# Side-chain preferences at an antibody interface with an NfeD-like domain

The surface covered by the antibody Fv on its target, an NfeD-like C-terminal domain-containing protein, consists of several strands, their adjoining loops and the N-terminal segment. It mixes aromatic and aliphatic side chains with several arginines. Nothing here has been assayed: all structures and effects on binding are computed predictions.

Target sequence: MTRETLVGRIGTVITAIRGGERAGEVRLVVAGIAHYYLAYAAAPVPPGSEVLVINHRGARQIDVEPWPIEEGL

Starting Fv: VH: QVQLVQSGAEVKKPGASVKVSCKGSGYTFINSIMHWVRQAPGQRLEWIGEIEVGFDVAYYNQKFKGRVTLTVDISASTAYMELSSLRSEDTAVYYCARIPSNLPPLSGMDVWGQGTLVTVSS VL: DVVMTQSPLSLPVTPGEPASISCRSSQSLLLIEDKSGLNWYLQKPGQSPQLLIYGASSRASGVPDRFSGSGSGTDFTLKISRVEAEDVGVYYCMQSLKAPLTFGQGTKVEIK

Here is the predicted structure of the unmutated complex.
């Protein structure tokens, strides 16, 4: 049985991610309900941005990267 | 009202396994993170792990890696903790406790189960 | 692992007087601005733990205002402005920033 993972999910930045060791806050939506995580990224990510979860640290903490918007590919 | 009700006390021999259940009521079960914490007699509280109920994703204290499995049955609003290869030092009261995942991440474990005593004796 | 150290470990109190419990972490618990991943719990005799304070200074629902938390980073304090008989039990700080989540040794508060 394969457990579902947070890695690969798309979320929305609610509190700015400042980069480095300073977390921001990201919202993931499950069945129409918001779930909130402390989020880290290599570089700052402003509120309202979409991000991709790339790692789950536990304790409601995730690593994210900006989710690129690409047309036509 | 939010409640967590745990299964009853267990007596086990070394080498056996135990599975403790924790039934949630009064809230939306998938909007929570269920934590498991134990307390040996006269000792401090010890974190076992957590399971993100909505995603069915568990994260474990490395101290218990390989011996503990956390699962959920969403349709029964019940979380389970299974601890295998029991030793006498595993004798403790085991608690489930939830953190609402729809609140800020710095929230605490605001609802605890009543505890389940697991006694491991030869 | 983040080590949580409480002092004192035993705190006899007289009802009506203030009490103060210290908690120190081996690593900074500072997250965003002045928020820290530090919780306080009370375990009354024979009961499950109950949440008192989260985020270092926010009182949980239903917790009397005689309880207050303060501190940031590595040094934290729980204060009880006027101790009542029902406040006896073991108080634990817990850090919620880095897995594994870790608790202090506990501070046993009892009436002298």
């Amino acid at each position: 049985m394969t457990r579902e993972t947070l890695v690969g999910r798309i979320g929305t930045v609610i509190t700015a991610i400042r980069g480095g060791e300073r977390a921001g806050e990201v919202r993931l939506v499950v069945a129409g309900i918001a779930h909130y995580y402390l989020a880290y990224a290599a570089a700052p990510v402003p509120p309202g941005s979409e991000v991709l979860v790339i790692n789950h640290r536990g304790a409601r903490q995730i690593d994210v990267e900006p989710w690129p918007i690409e047309e036509g590919l | 009202q939010v409640q967590l009700v745990q299964s009853g006390a267990e007596v086990k021999k070394p080498g056996a396994s135990v599975k403790v259940s924790c039934k949630g009521s009064g809230y939306t079960f998938i909007n929570s993170i269920m934590h498991w914490v134990r307390q040996a007699p006269g000792q401090r509280l010890e974190w076992i792990g957590e399971i993100e109920v909505g995603f069915d994703v568990a994260y474990y204290n490395q101290k218990f890696k390989g011996r503990v499995t956390l699962t959920v049955d969403i349709s029964a609003s019940t979380a389970y903790m299974e601890l295998s290869s029991l030793r006498s030092e595993d004798t403790a009261v085991y608690y489930c406790a939830r953190i609402p995942s729809n609140l800020p991440p710095l929230s605490g474990m605001d609802v605890w189960g009543q505890g389940t005593l697991v006694t491991v004796s030869s | 692992d983040v080590v949580m150290t409480q002092s004192p470990l035993s705190l006899p109190v007289t009802p009506g007087e203030p009490a103060s419990i210290s908690c120190r972490s081996s690593q900074s618990l500072l997250l965003i601005e002045d928020k820290s991943g530090l919780n306080w719990y009370l375990q009354k005799p024979g009961q499950s733990p109950q949440l008192l304070i989260y985020g270092a200074s926010s009182r949980a629902s239903g917790v009397p205002d005689r309880f207050s938390g303060s501190g940031s980073g590595t040094d934290f304090t729980l204060k009880i402005s006027r101790v009542e008989a029902e406040d006896v039990g073991v108080y634990y700080c817990m850090q919620s920033l880095k897995a594994p989540l870790t608790f202090g040794q506990g501070t046993k508060v009892e009436i002298k």

Binder residues are marked HC (heavy chain) or LC (light chain), and unmarked residues belong to the target. Numbering is sequential along each chain and follows no antibody scheme. Each variant is made from, and compared with, the best design so far, called the reference.

## The heavy-chain loops around target Arg60 and His35

One would expect the variant with glutamate in place of HC Ile99 to bind more tightly than the starting design. In CDR-H3, the isoleucine only grazes Arg60, whereas the glutamate forms a salt bridge with it. This charge pairing probably explains the gain, although HC Ile30 also picks up contact with Ile33, and LC Ile32 with Leu38. The swap is carried forward.

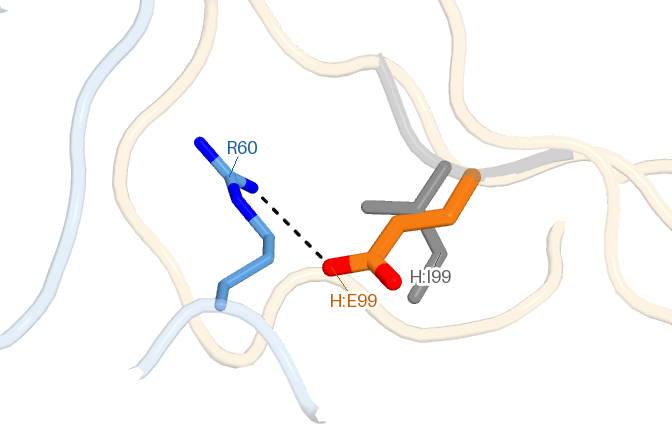
Glutamate in place of HC Ile99 beside target Arg60, with the old side chain gray, the new one orange and the target blue. In every panel, a dashed line is a polar contact in that particular model; the discussion ignores those that don't recur across predictions.

With glutamate in place of HC Gly54, the Fv should bind less avidly than the reference. The new CDR-H2 side chain lies against Val30 and hydrogen-bonds to His35, but neighbouring HC Phe55 loses Leu28 and Tyr37, and HC Asn31 loses Ile33. A long, charged residue here seems to disturb more packing than it repays, and glycine stays.

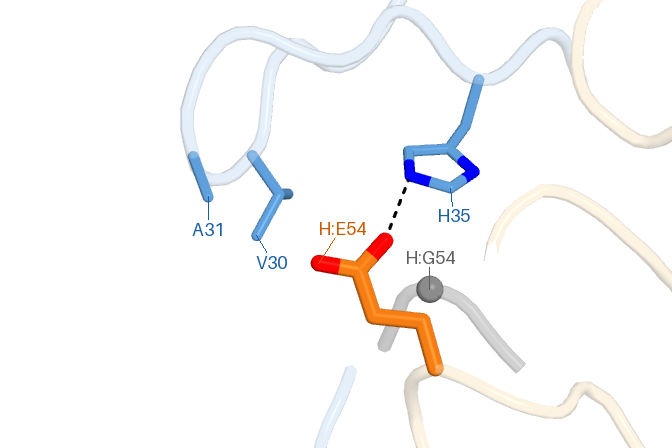
Glutamate in place of HC Gly54, with target Val30, Ala31 and His35.

Leucine in place of HC Ser101 matches the reference in the predictions. The CDR-H3 serine's hydrogen bond to His35 gives way to packing against His35, Tyr37 and Arg60. Elsewhere HC Phe55 changes partners and HC Ile30 loses Ile33, so gains and losses may cancel. The reference is unchanged.

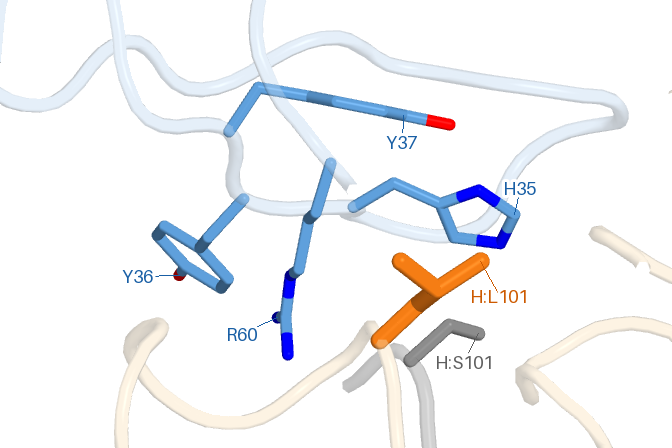
Leucine in place of HC Ser101, with target His35, Tyr36, Tyr37 and Arg60.

The modelled consequence of aspartate in place of HC Asn31, together with threonine in place of HC Glu52, is preserved binding. The CDR-H1 contact with Ile33 fades, and the shorter threonine in CDR-H2 gives up a hydrogen bond to Tyr37. Neither contact appears essential, though the swaps are not separated. Neither swap is kept.

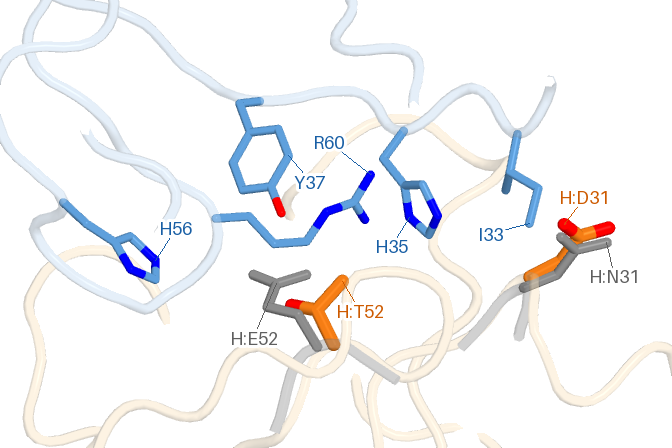
Aspartate in place of HC Asn31 and threonine in place of HC Glu52, with target Ile33, His35, Tyr37, His56 and Arg60.

## The flanks: the target's N-terminus and the Leu38 side

A variant with isoleucine in place of HC Ala58 and alanine in place of LC Leu97 is expected to bind more tightly, and becomes the reference. Little changes at either site: the isoleucine only brushes Arg3 and His56, and the CDR-L3 backbone still hydrogen-bonds to Gln61. CDR-H2, however, engages the N-terminal segment differently. HC Ile51 now rests against Arg3, and the backbones of HC Glu52 and HC Gly54 bond to Arg3 and Glu4 respectively, while HC Phe55 and HC Val57 shed some packing. This rearrangement may underlie the gain, which cannot be assigned to either swap alone.

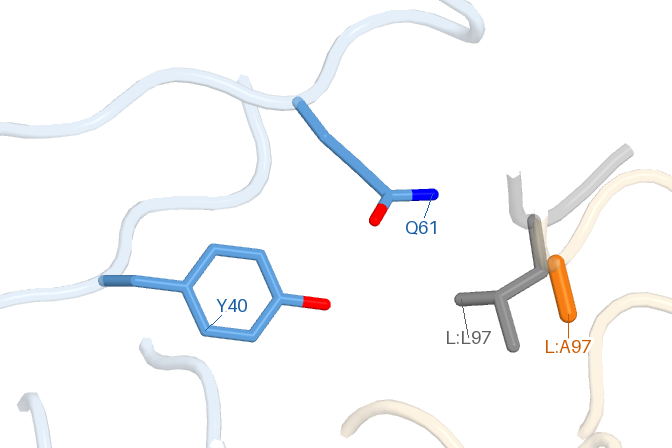
Alanine in place of LC Leu97, with target Tyr40 and Gln61.

With threonine in place of HC Val57, the Fv should bind just as the reference does. Threonine has valine's branched shape and keeps the CDR-H2 contacts with Leu6 and His56. A backbone hydrogen bond to Arg3 disappears at no evident cost, and valine stays.

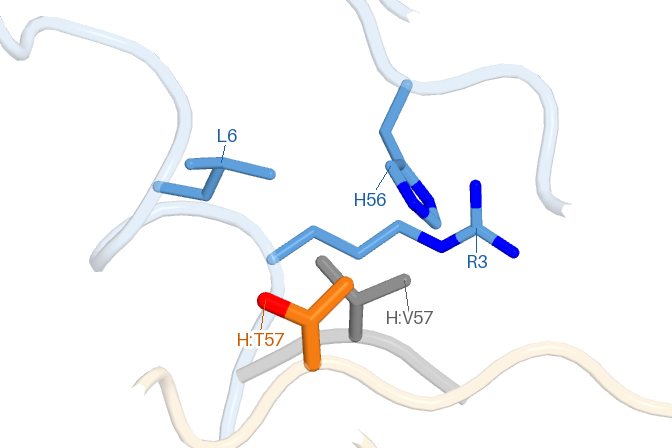
Threonine in place of HC Val57, with target Arg3, Leu6 and His56.

Isoleucine in place of HC Pro104 ranks level with the reference in predicted binding. The CDR-H3 proline merely skirts Glu25, Tyr36 and Arg60, while isoleucine settles against Glu25. Hydrocarbon beside a charged residue plausibly offers little, and the swap is dropped.

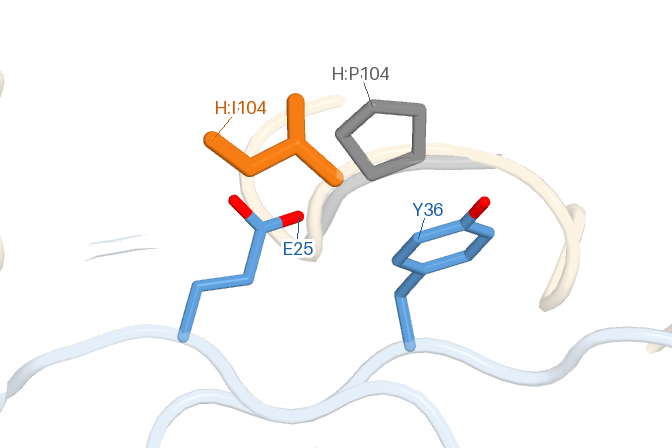
Isoleucine in place of HC Pro104, with target Glu25 and Tyr36.

The computed effect of tyrosine in place of LC Leu31 is weakened binding. Either residue lets CDR-L1 pack against Leu38 and make a backbone hydrogen bond to Arg18, so the local contacts do not explain the loss. Leucine is retained.

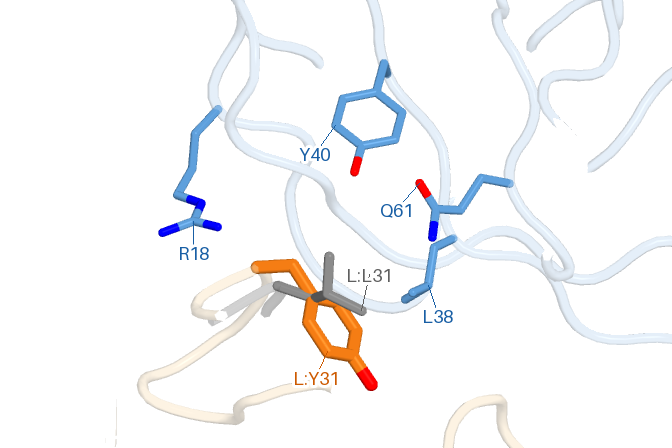
Tyrosine in place of LC Leu31, with target Arg18, Leu38, Tyr40 and Gln61.

## CDR-H3 along the target's aromatic strand

Leucine in place of HC Ser101, now made on the reference containing HC Ile58 and LC Ala97, would be expected to tighten binding. Backbone hydrogen bonds to Tyr36 and Arg60 persist, and leucine adds packing against His35, Tyr37 and Arg60. His35 loses its bond to the serine but gains one from HC Asn31. Since the same swap is neutral on the earlier reference, its value apparently depends on the surrounding interface. It is carried forward.

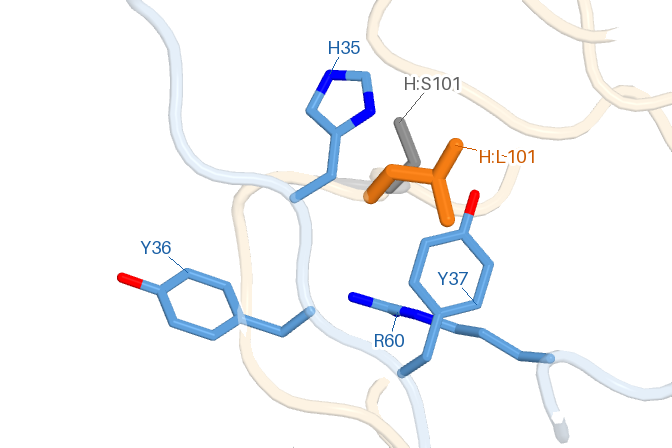
Leucine in place of HC Ser101, among target His35, Tyr36, Tyr37 and Arg60.

The variant with aspartate in place of HC Pro100 should bind as avidly as the reference. This position bonds to Arg60 through its backbone, which either residue can supply. A new hydrogen bond from HC Asn102 to the Ala34 backbone brings no clear benefit, and proline stays.

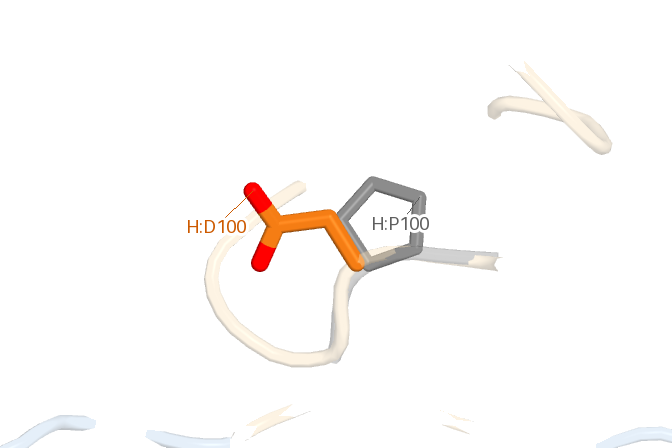
Aspartate in place of HC Pro100, with no target residue near enough to show.

Leucine in place of HC Pro105 is predicted to match the reference. Both residues lie against Glu25, Tyr36, Tyr37, Leu38 and Arg60, suggesting that either nonpolar side chain covers this patch adequately. The swap is not kept.

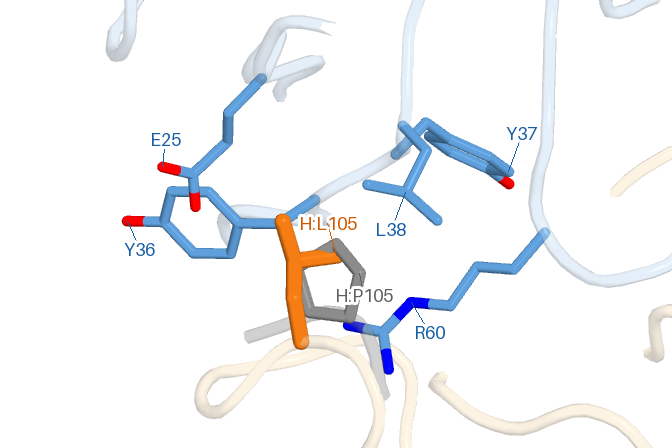
Leucine in place of HC Pro105, with target Glu25, Tyr36, Tyr37, Leu38 and Arg60.

## CDR-H2 and the edge of CDR-H3

The predicted consequence of tryptophan in place of HC Ile51 is weaker binding. Tryptophan still contacts Arg3, but the backbones of HC Glu52, HC Val53 and HC Phe55 all lose their hydrogen bonds to that arginine. The bulky ring probably unseats it from the loop, and isoleucine is retained.

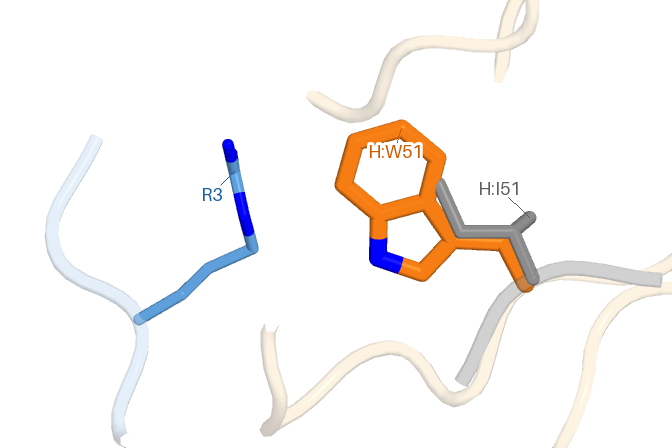
Tryptophan in place of HC Ile51, with target Arg3.

One would expect leucine in place of HC Asn102 to loosen binding. The CDR-H3 asparagine makes glancing contact with Ile33, Ala34, Tyr36 and Arg60, and leucine with only the last. HC Asn31 also loses Ile33 and His35, and HC Ile51 loses Arg3, while CDR-H2 gains contacts with Ile33 and His35. Such scattered changes suggest a shift in the whole pose. Asparagine stays.

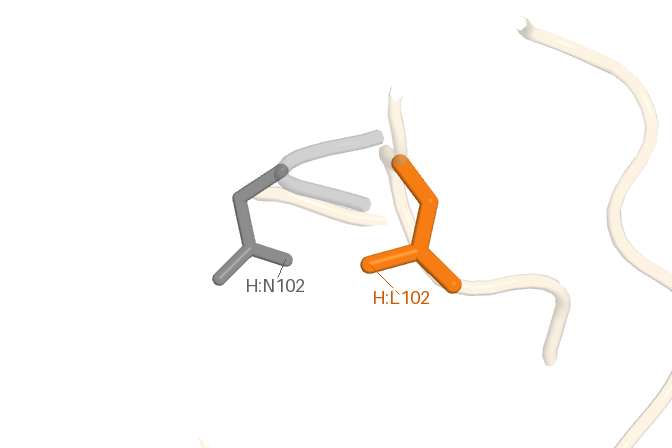
Leucine in place of HC Asn102, with the old binder laid onto the new pose and no target residue near enough to show.

With alanine in place of HC Gly54, the Fv should bind more avidly, and this variant becomes the reference. The backbone bond to Glu4 survives, and HC Tyr59 gains a hydrogen bond to His56. Alanine adds no contact of its own. Its methyl group may instead steady the loop, without the bulk and charge of the glutamate tried earlier.

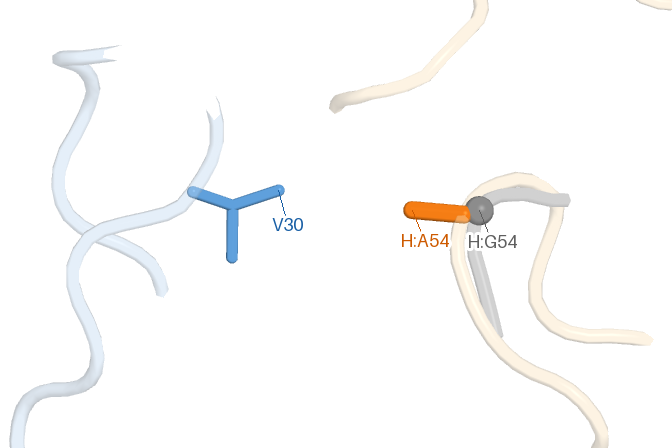
Alanine in place of HC Gly54, with target Val30.

Aspartate in place of HC Glu52 stands level with the reference in computed binding. The shorter acid still hydrogen-bonds to Tyr37 but no longer packs against it, and the loop loses several contacts with Arg3 and Glu4. New contacts from HC Glu50 to Gly58 and LC Ser96 to Gln61 may compensate. Glutamate is retained.

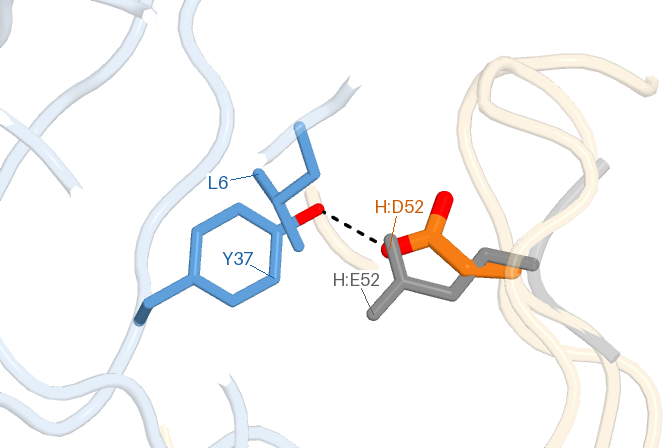
Aspartate in place of HC Glu52, with target Leu6 and Tyr37.

The modelled result of leucine in place of HC Val57 is weakened binding. Packing against Leu6 and His56 remains, but HC Ile51, HC Glu52 and HC Val53 release Arg3. The preceding variant tolerates similar losses, so they are at most a partial explanation. Because threonine is accepted here, the site may prefer a compact, β-branched residue. Valine stays.

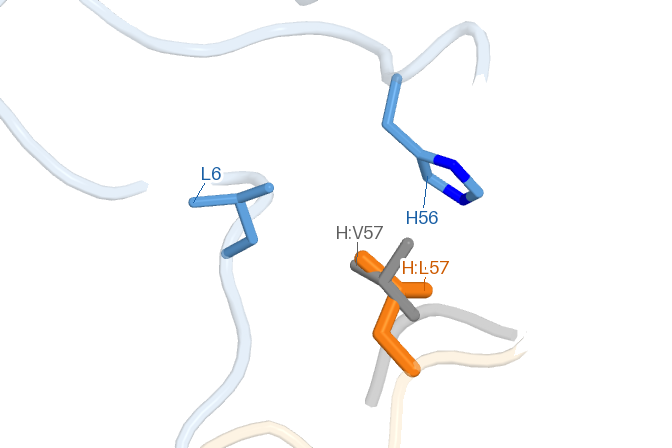
Leucine in place of HC Val57, with target Leu6 and His56.

A variant with threonine in place of HC Asn102 is expected to bind just as tightly as the reference. Unlike leucine, threonine keeps the light contacts with Ile33, Ala34 and Tyr36, consistent with a preference for small polar residues at this edge. It is not carried forward.

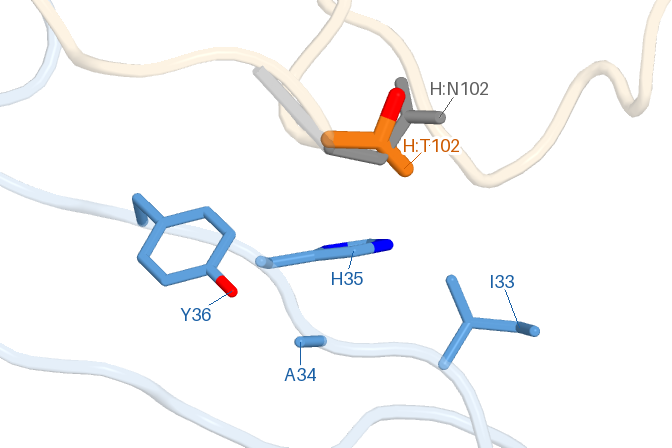
Threonine in place of HC Asn102, with target Ile33, Ala34, His35 and Tyr36.

Aspartate in place of HC Pro100, now alongside HC Ala54, should leave binding unchanged. Again the backbone bond to Arg60 persists and HC Asn102 reaches the Ala34 backbone. The carboxylate forms no salt bridge, which may be why it adds nothing, and proline stays.

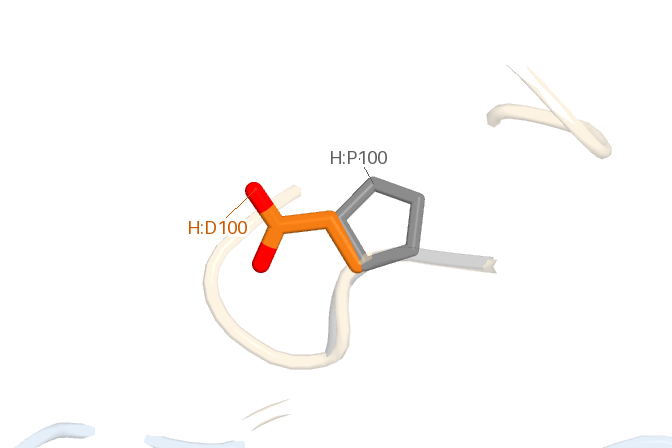
Aspartate in place of HC Pro100, with no target residue close enough to draw.

## The interface as a whole

The best design overall carries HC Ala54, HC Ile58, HC Glu99, HC Leu101 and LC Ala97. It is predicted to bind far better than the starting Fv, and its interface is modelled with confidence.

Its sequence: VH: QVQLVQSGAEVKKPGASVKVSCKGSGYTFINSIMHWVRQAPGQRLEWIGEIEVAFDVIYYNQKFKGRVTLTVDISASTAYMELSSLRSEDTAVYYCAREPLNLPPLSGMDVWGQGTLVTVSS VL: DVVMTQSPLSLPVTPGEPASISCRSSQSLLLIEDKSGLNWYLQKPGQSPQLLIYGASSRASGVPDRFSGSGSGTDFTLKISRVEAEDVGVYYCMQSAKAPLTFGQGTKVEIK

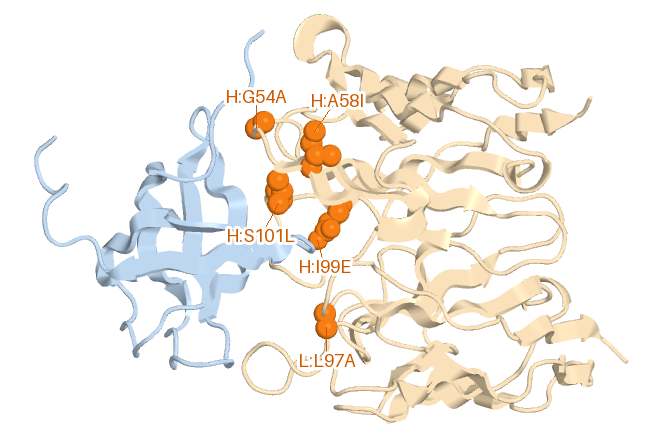
The whole final complex, with the target pale blue, the binder pale orange and side chains that differ from the start as orange spheres.

The predictions favor a CDR-H3 that surrounds Arg60 with backbone hydrogen bonds and supplies a glutamate at HC 99; a second acid at HC 100 adds nothing evident. The strand from His35 to Leu38 suits nonpolar partners: leucine at HC 101, given suitable surroundings, proline or leucine at HC 105, and leucine rather than tyrosine at LC 31. Isoleucine at HC 58 and alanine at LC 97 are supported only as a pair.

At the target's N-terminal segment, the favored CDR-H2 hydrogen-bonds through its backbone while HC Phe55 provides broad packing. Modest side chains fare best around it, with isoleucine at HC 51, alanine at HC 54 and valine or threonine at HC 57. The predictions argue against tryptophan, glutamate and leucine at those respective positions, and against leucine at HC 102, where a small polar residue is preferred. Each of these four swaps costs contacts elsewhere, so a side chain on this surface is best judged by its effect on its neighbours as well as by what it touches.